# Side-chain changes in a minibinder against UPF0310 protein CSQ89_01325

The surface this binder covers on the bacterial UPF0310 protein CSQ89_01325 is built largely from loops, with help from helices and strands. It mixes positively charged arginines, nonpolar side chains and glycines whose backbone lies open to a partner. The binder is a helical protein of 82 residues. Every structure and binding verdict here comes from computation, and none is measured.

Target sequence: MRYWIGVVSHDHVLRGITGGFCQLCHGKSGPLGRMEPGDWLIYYSPSEHMGEAGSCQRFTAIGQIQDADAYPVEINADTYYRRNVAYRPCREVPVRPMIEQLTFIRNKQRWGAAFRFGHLEIGQNDFELIARAMLDAAPSAIEPDTHRN

Starting binder sequence: QKNFTVKDVLNFLKYLAENDDPELKDLYDELEKSYKKFAKENGLDEDDEEASKKFFKDGIPDPLLKFNEVMSEDIEEFKEKQ

Structure prediction before any mutation:
């Protein structure tokens, strides 16, 4: 089981939640092929809309990859690739309070550099830190083998 | 709210590529090539701030747009130190 961050504007994240899908790096298939069913995806949104500077800076969605293969969709004669995601109800959380604790952010003064390529794998401890902040109303959501209450 | 030009981004990428993150040389080369091509094709002066504004709106490749989004505060800080 692997853990991923996708870097996507907030408005596109909301469309993906409504549609039950993820789309990365402007619809390219390569980033999607790195993820396997059951892998966790957290979205980081630097902005509300693509091209706006710093207007969001929150983790905005969390879910698990559902399907084995990326599938194409055609939008205005262009082909985009998607995968289905089982999104969890969550709160959106700012990145800034977490920067010092996240090990994948190596340069704390230039923390934005960690997100520069739009899709990255993170370690389990970093994932759990973010997921607990996003899912604190449902603490058992990230521990699938815990007792049911 | 951004007050930086394509030249400001080029200067920042060059600084980072030389000092911190050599992989950013590829982004520098792509930005420079794309901006020069865009300005020529649209009859714009590369040194005019309007050329940068049009490029950011209409011509900037997606990897560079994402770089600007995630690094915008650092770009502005770097510009102010110059």
């Amino acid at each position: 089981m692997r853990y991923w961050i996708g870097v996507v504007s907030h408005d596109h994240v909301l469309r993906g939640i409504t549609g039950g899908f993820c789309q990365l790096c402007h619809g390219k298939s390569g980033p999607l092929g790195r993820m396997e069913p059951g892998d966790w995806l957290i979205y980081y949104s630097p902005s509300e809309h693509m091209g706006e500077a710093g207007s969001c800076q929150r983790f905005t969605a969390i879910g698990q990859i559902q399907d084995a293969d990326a599938y194409p969709v055609e939008i205005n004669a262009d082909t985009y690739y998607r995968r289905n995601v089982a999104y969890r109800p969550c709160r959106e959380v700012p990145v800034r309070p977490m920067i010092e604790q996240l090990t994948f952010i190596r340069n704390k003064q230039r923390w934005g550099a960690a997100f520069r390529f739009g899709h990255l794998e993170i370690g389990q401890n970093d994932f759990e830190l973010i997921a607990r902040a996003m899912l604190d109303a449902a603490p058992s959501a990230i521990e699938p083998d815990t007792h049911r209450n | 709210q951004k007050n930086f030009t394509v030249k400001d981004v080029l200067n920042f990428l060059k600084y980072l590529a030389e000092n911190d993150d050599p992989e950013l040389k590829d982004l520098y080369d792509e930005l420079e090539k794309s901006y020069k091509k865009f300005a020529k094709e649209n009859g714009l002066d590369e040194d005019d701030e309007e050329a940068s504004k049009k490029f950011f709106k209409d011509g900037i490749p997606d990897p560079l747009l994402k770089f600007n989004e995630v690094m915008s505060e650092d770009i502005e800080e770097f510009k102010e130190k110059q």

Each mutant is made from the best design so far and compared with it. Residues belong to the binder unless they are marked as the target's.

1. Problem: In helix 4, K66 hydrogen-bonds to the backbone of target V7 and lies against target V7 and G118. V70 nestles among target P46, F115 and R116. How does the K66L, V70S mutant compare in predicted affinity? Solution: It falls short of the starting design. It has no reliable modelled placement, so its contacts are unknown. Leucine cannot make lysine's hydrogen bond and serine offers less nonpolar surface than valine, and either loss could matter.

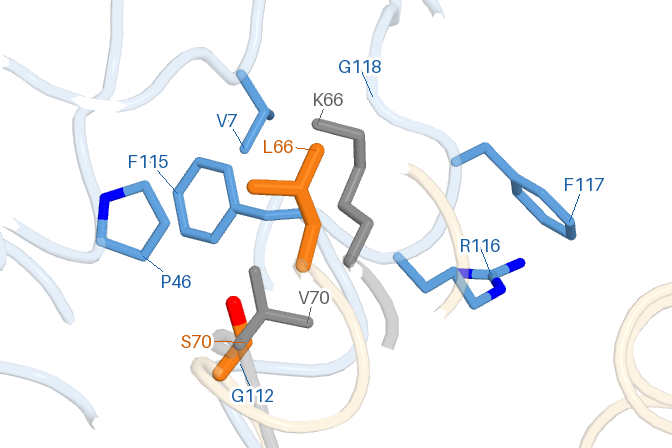
K66L and V70S near target V7, P46, F115 and R116, with old side chains gray, new ones orange and target residues blue. Throughout, dashed lines are the polar contacts of just the one model drawn; the discussion ignores those that don't recur across predictions.

2. Problem: L31 in helix 2 has no lasting contact with the target, and S72 in helix 4 grazes target A53 and G54. Would dropping the L31F, S72E mutant mean missing a better predicted binder? Solution: No, drop it, as predicted binding declines. Where this mutant sits is uncertain. Glutamate may fit poorly beside the target loop, or phenylalanine may disturb the binder's own packing.

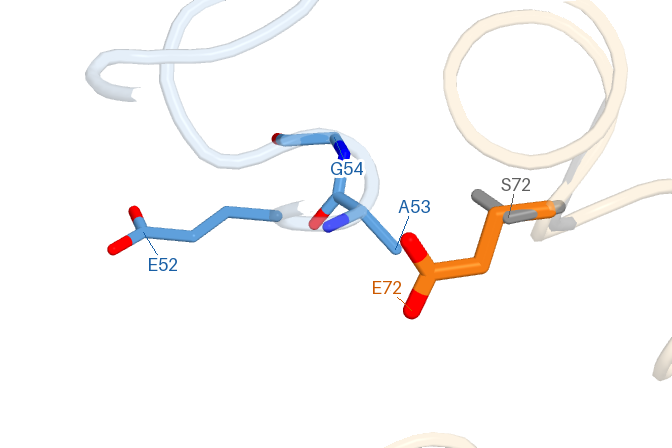
S72E, laid onto the earlier design's pose, beside target E52, A53 and G54.

3. Problem: E69 in helix 4 rests on target P46 and G51 and hydrogen-bonds to that glycine's backbone. V70 meets target P46, F115 and R116. Does modelled binding get worse or better with E69D and V70L? Solution: Worse, most likely. No dependable bound arrangement emerges. Both mutations conserve chemistry, which suggests that shape matters: aspartate may not reach far enough, or leucine may crowd valine's site.

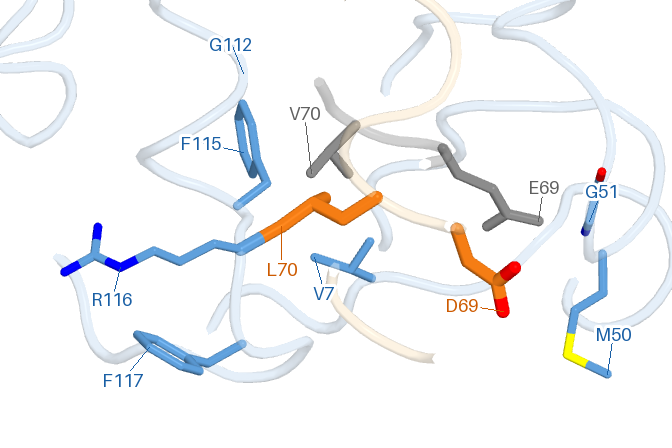
E69D and V70L with target M50, G51, F115 and R116.

4. Problem: E69Q removes the charge from the residue bonded to target G51, and V70G removes the side chain lying against target P46, F115 and R116. Is this mutant expected to bind more strongly? Solution: No, it is predicted to be weaker. Its position on the target is unresolved. Glycine gives up packing and tends to loosen helices, a plausible cause, though the glutamine may contribute too.

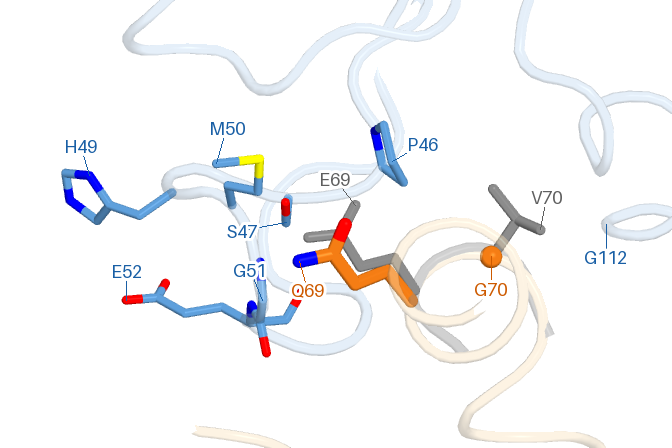
E69Q and V70G, laid onto the earlier design's pose, near target P46, S47, G51 and G112.

5. Problem: D20 in helix 1 forms a salt bridge with target R110, and L24 in helix 2 brushes target R116. Would D20E and L24Y help or hurt the modelled interaction? Solution: They help, and this becomes the best design so far. E20 keeps the bridge and also lies against target R110, while Y24 lightly touches target A113 and R116. M71 now meets target R110, and D74 trades packing for a salt bridge with it. K66 shifts from target G118 to target R116, which loses its bridge to D21. A closer hold on target R110 may explain the gain, but neither mutation is tested alone.

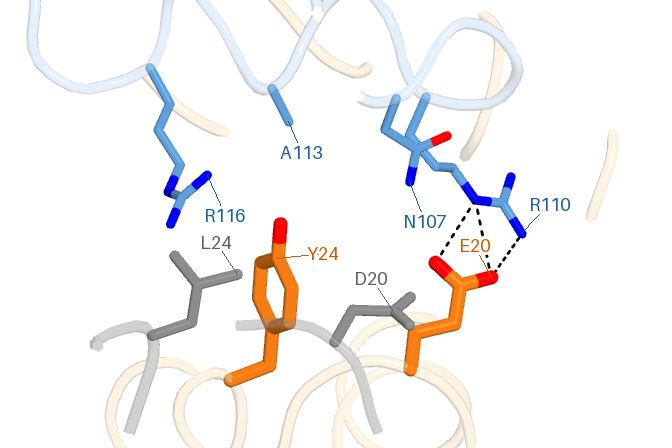
D20E and L24Y with target N107, R110, A113 and R116.

6. Problem: E20 lies against target R110 and pairs with its charge, while S72 now rests on target A53. How does the E20D, S72D mutant compare in predicted affinity? Solution: It falls far short of the best design so far. It cannot be placed with confidence. The starting design accommodates D20, so suspicion leans toward D72, especially as the other mutant with an acid there also fares poorly. Neither isolates that change.

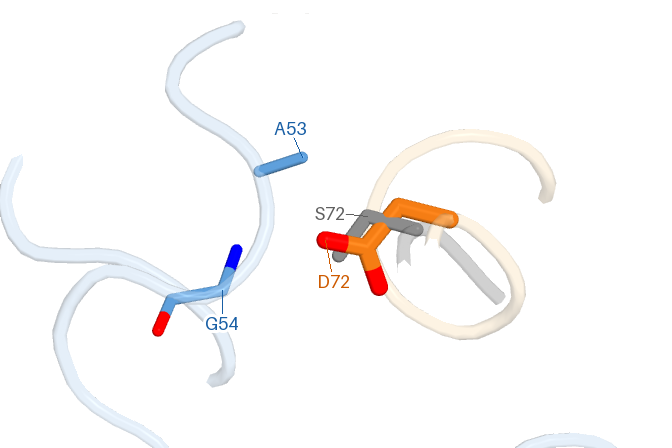
S72D beside target A53 and G54.

7. Problem: Y15 in helix 1 skims target R110. E73 in helix 4 hydrogen-bonds to target Q57 and forms a salt bridge with target R96. Would skipping Y15Q with E73V mean overlooking a better predicted binder? Solution: No, predicted binding declines steeply. There is no trustworthy complex to inspect. Valine can make neither of glutamate's polar interactions, a likely cost, although losing the tyrosine could also matter.

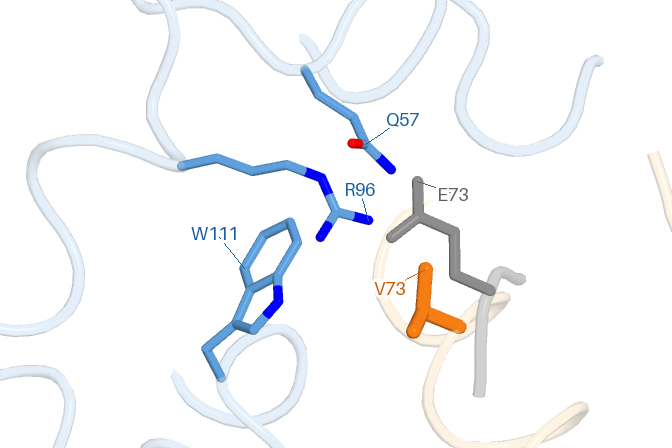
E73V with target Q57, R96 and W111.

8. Problem: K2, in the opening loop, hydrogen-bonds to the backbone of target G51. L27 in helix 2 makes no consistent target contact. Does modelled binding get worse or better with K2F and L27W? Solution: Far better, most likely, and both mutations carry forward. F2 lies along target G51, E52 and A53, and W27 reaches target R116 and F117. K66 moves from target R116 back to target G118. The broad rings probably suit the exposed backbone and flat side chains here, though their separate contributions are unknown.

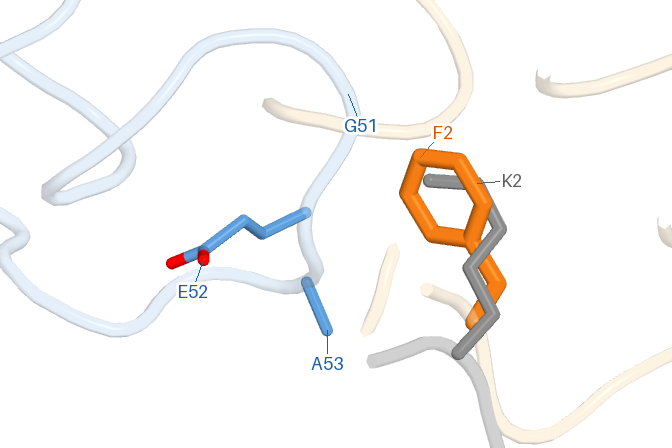
K2F beside target G51, E52 and A53.

9. Problem: In helix 4, D62 leans on target H26. K66 touches target V7 and G118 and hydrogen-bonds to that valine's backbone. Is the D62G, K66I mutant a stronger predicted binder? Solution: Yes, it is computed to be stronger, and it becomes the best design so far. G62 only grazes target H26, while I66 sits against target R116 and G118 without the hydrogen bond. Isoleucine may avoid the cost of burying a positive charge near an arginine, but removing the aspartate could also help. This hints that V70S is the greater liability in the first mutant.

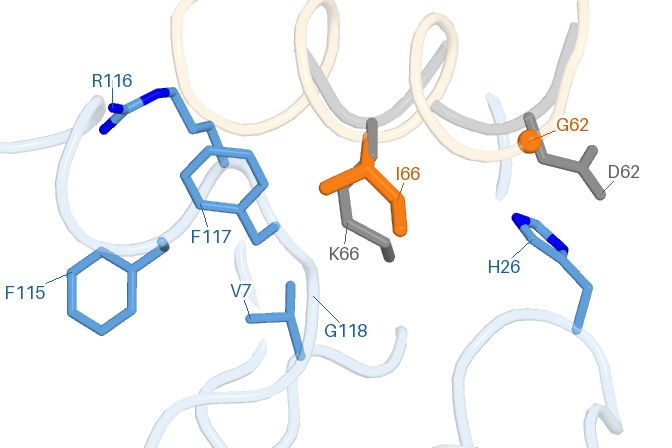
D62G and K66I near target V7, H26, R116 and G118.

10. Problem: G62 makes glancing contact with target H26, and E73 bonds to target Q57 and R96. Would G62H and E73Y help or hurt the modelled interaction? Solution: They hurt it badly. H62 meets target C25 and H26 and hydrogen-bonds to the latter's backbone, but Y73 only brushes glutamate's former partners. E20 gains a hydrogen bond to target N107, while Q1, F12 and Y24 lose their packing against target E52, R110 and R116, respectively. As with E73V, the missing polar bonds at position 73 are a likely cause.

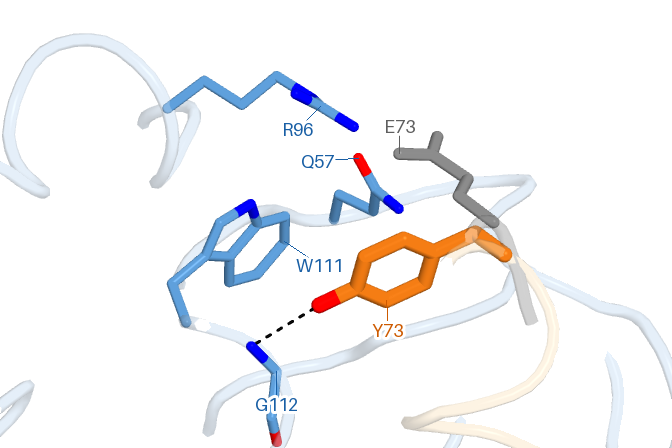
E73Y with target Q57, R96, W111 and G112.

11. Problem: F2 covers target G51, E52 and A53, and W27 lies against target R116 and F117. How does predicted affinity compare when F2K and W27L restore the starting residues? Solution: It falls far below that of the best design so far. Neither restored residue keeps a stable target contact. Q1 and L65 lose their packing against target E52 and G51, and S72 loses a hydrogen bond to the backbone of target G54, although E69 gains one to target S47. The aromatic pair therefore seems to steady other contacts as well as making its own.

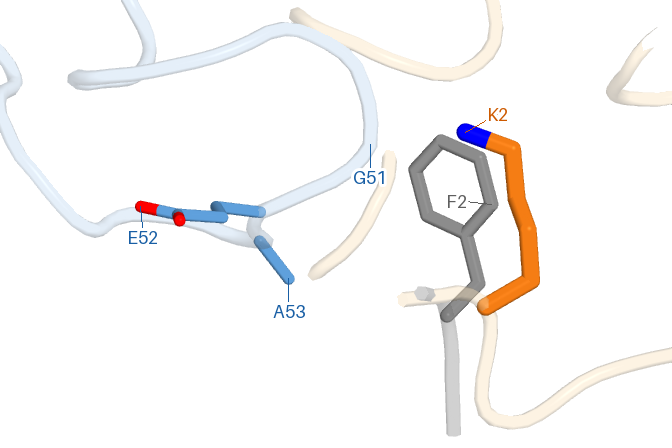
F2K beside target G51, E52 and A53.

12. Problem: V70 is surrounded by target P46, G112, F115 and R116, and E73 reaches target Q57 and R96. Would leaving out V70Y with E73D cost us a better predicted binder? Solution: No, leave it out, because predicted binding drops sharply. The mutant finds no convincing position on the target. Tyrosine may be too bulky for valine's site, and aspartate, despite keeping the charge, may be too short to replace glutamate.

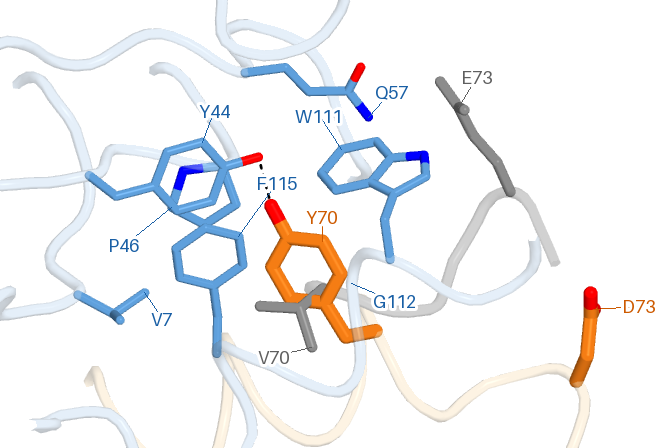
V70Y and E73D near target Y44, P46, Q57 and F115.

13. Problem: In helix 1, F12 and E20 both lie against target R110, and E20 adds a salt bridge. Does modelled binding get worse or better with F12E and E20L? Solution: Much worse, most likely. E12 takes up packing and a salt bridge with target R110, while L20 rests on target N107. Y15 gains packing against target R110 and Y24 a hydrogen bond to target R116, while Q1 leaves target E52. These contacts do not explain so large a decline.

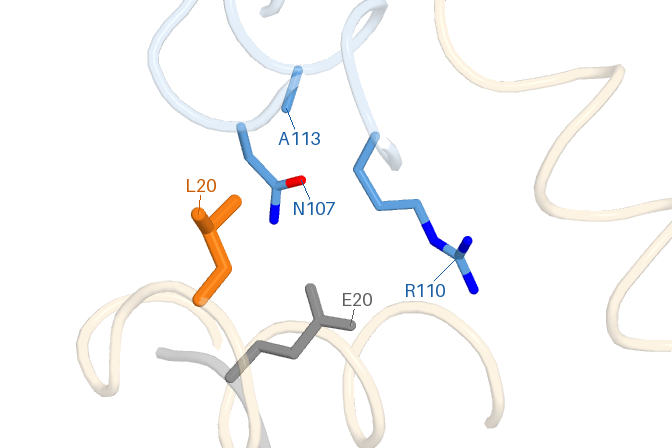
E20L with target N107, R110 and A113.

14. Problem: F12 rests against target R110, and D74 in helix 4 forms a salt bridge with it. Is the F12Y, D74E mutant expected to bind more strongly? Solution: No, it is a weaker predicted binder. Y12 only skims the arginine, and E74 lies against it without the bridge. An added hydroxyl or a longer acid may be enough to upset the geometry around this side chain.

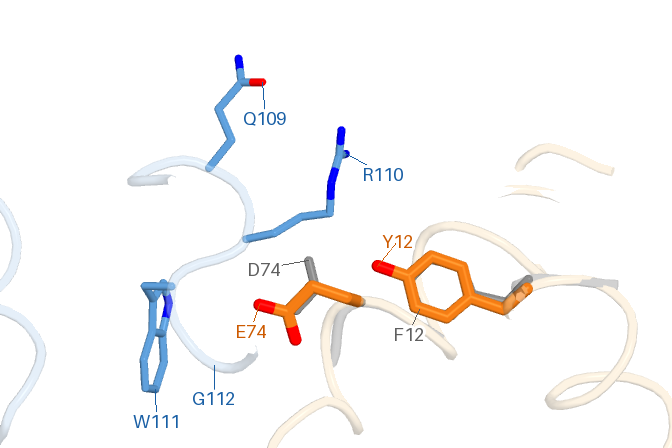
F12Y and D74E near target Q109, R110, W111 and G112.

15. Problem: Y24 sits against target R116, and E76 in helix 4 just reaches target A53. Would Y24F and E76F help or hurt the modelled interaction? Solution: They hurt it greatly. F24 still meets target R116, while F76 has no lasting target contact. F2 loses target E52 and A53, L65 loses target G51, and E69 gains a hydrogen bond to target S47. A looser hold on that target loop may be responsible, but it cannot be traced to either mutation.

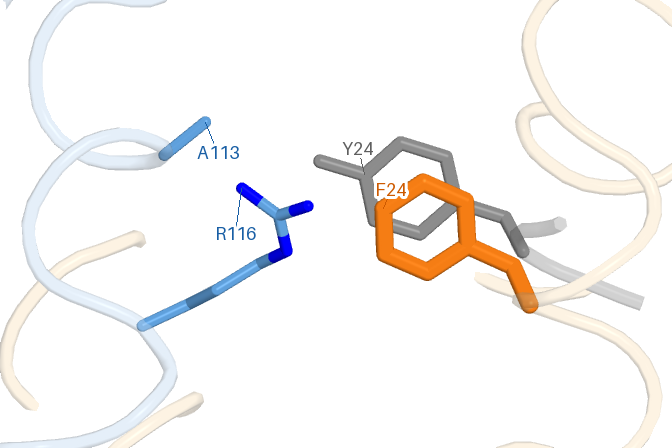
Y24F beside target A113 and R116.

16. Problem: F12 contacts target R110, and I66 lies against target R116 and G118. How does the F12Q, I66Y mutant compare in predicted affinity? Solution: It trails the best design so far by a wide margin. Q12 hardly reaches the arginine. Y66 settles against target V7, V8, S9 and M50 and hydrogen-bonds to that serine's backbone. Y24 and E69 gain hydrogen bonds to target R116 and S47, but W27 loses its packing against target R116, and S72 its bond to target G54. The new contacts probably fail to repay the packing lost around the arginines.

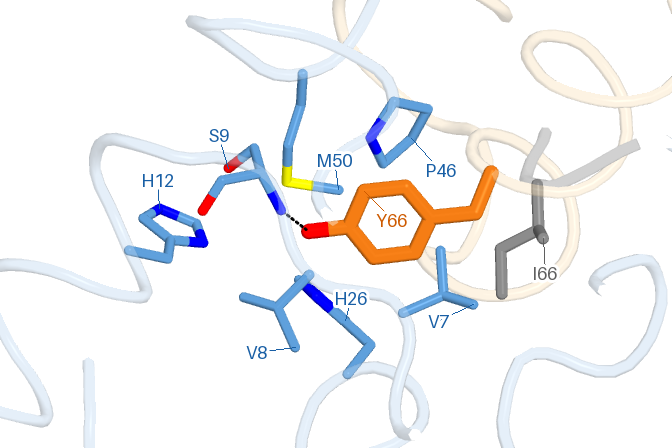
I66Y with target V7, V8, S9 and M50.

The best design overall is mutant 9, which carries K2F, D20E, L24Y, L27W, D62G and K66I. It is predicted to bind far better than the starting design, and its interface is modelled with confidence.

Final binder sequence: QFNFTVKDVLNFLKYLAENEDPEYKDWYDELEKSYKKFAKENGLDEDDEEASKKFFKDGIPGPLLIFNEVMSEDIEEFKEKQ

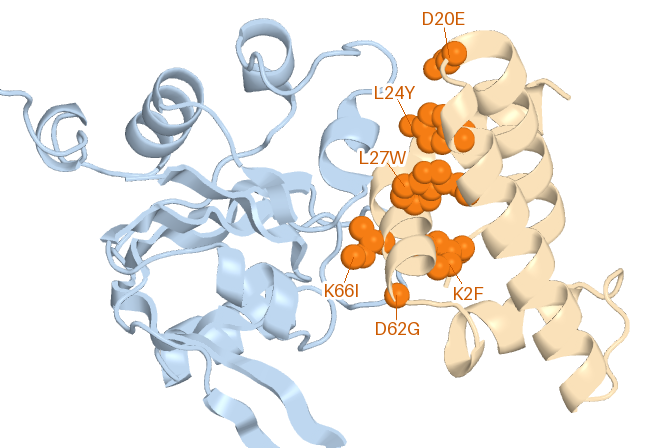
The whole final complex, with the target pale blue, the binder pale orange and side chains that differ from the start as orange spheres.

Because the mutations come in pairs, preferences at single positions remain inferences. The predictions favor an interface built on helix 4, with compact nonpolar side chains at its center: I66 against target R116 and G118, and V70 among target P46, G112, F115 and R116. Beside them, E69 and the small S72 hydrogen-bond to the backbone of target G51 and G54, while E73 has the length and charge to engage target Q57 and R96.

Around that helix, the predictions favor aromatic rings, with F2 along the target loop from G51 to A53, Y24 against target R116, and W27 against target R116 and F117. Target R110 appears best served by both packing and charge, with F12 and M71 alongside it and E20 and D74 forming salt bridges.

The predictions disfavor mutants that shrink or enlarge V70, replace F12, E69 or E73, lengthen D74, put an acid at position 72 or a tyrosine at 66, or remove the rings at 2 and 27. They also disfavor Y24F paired with E76F. Extra hydrogen bonds appear in several of the poorest mutants, so avoid gaining them at the expense of packing and salt bridges already in place.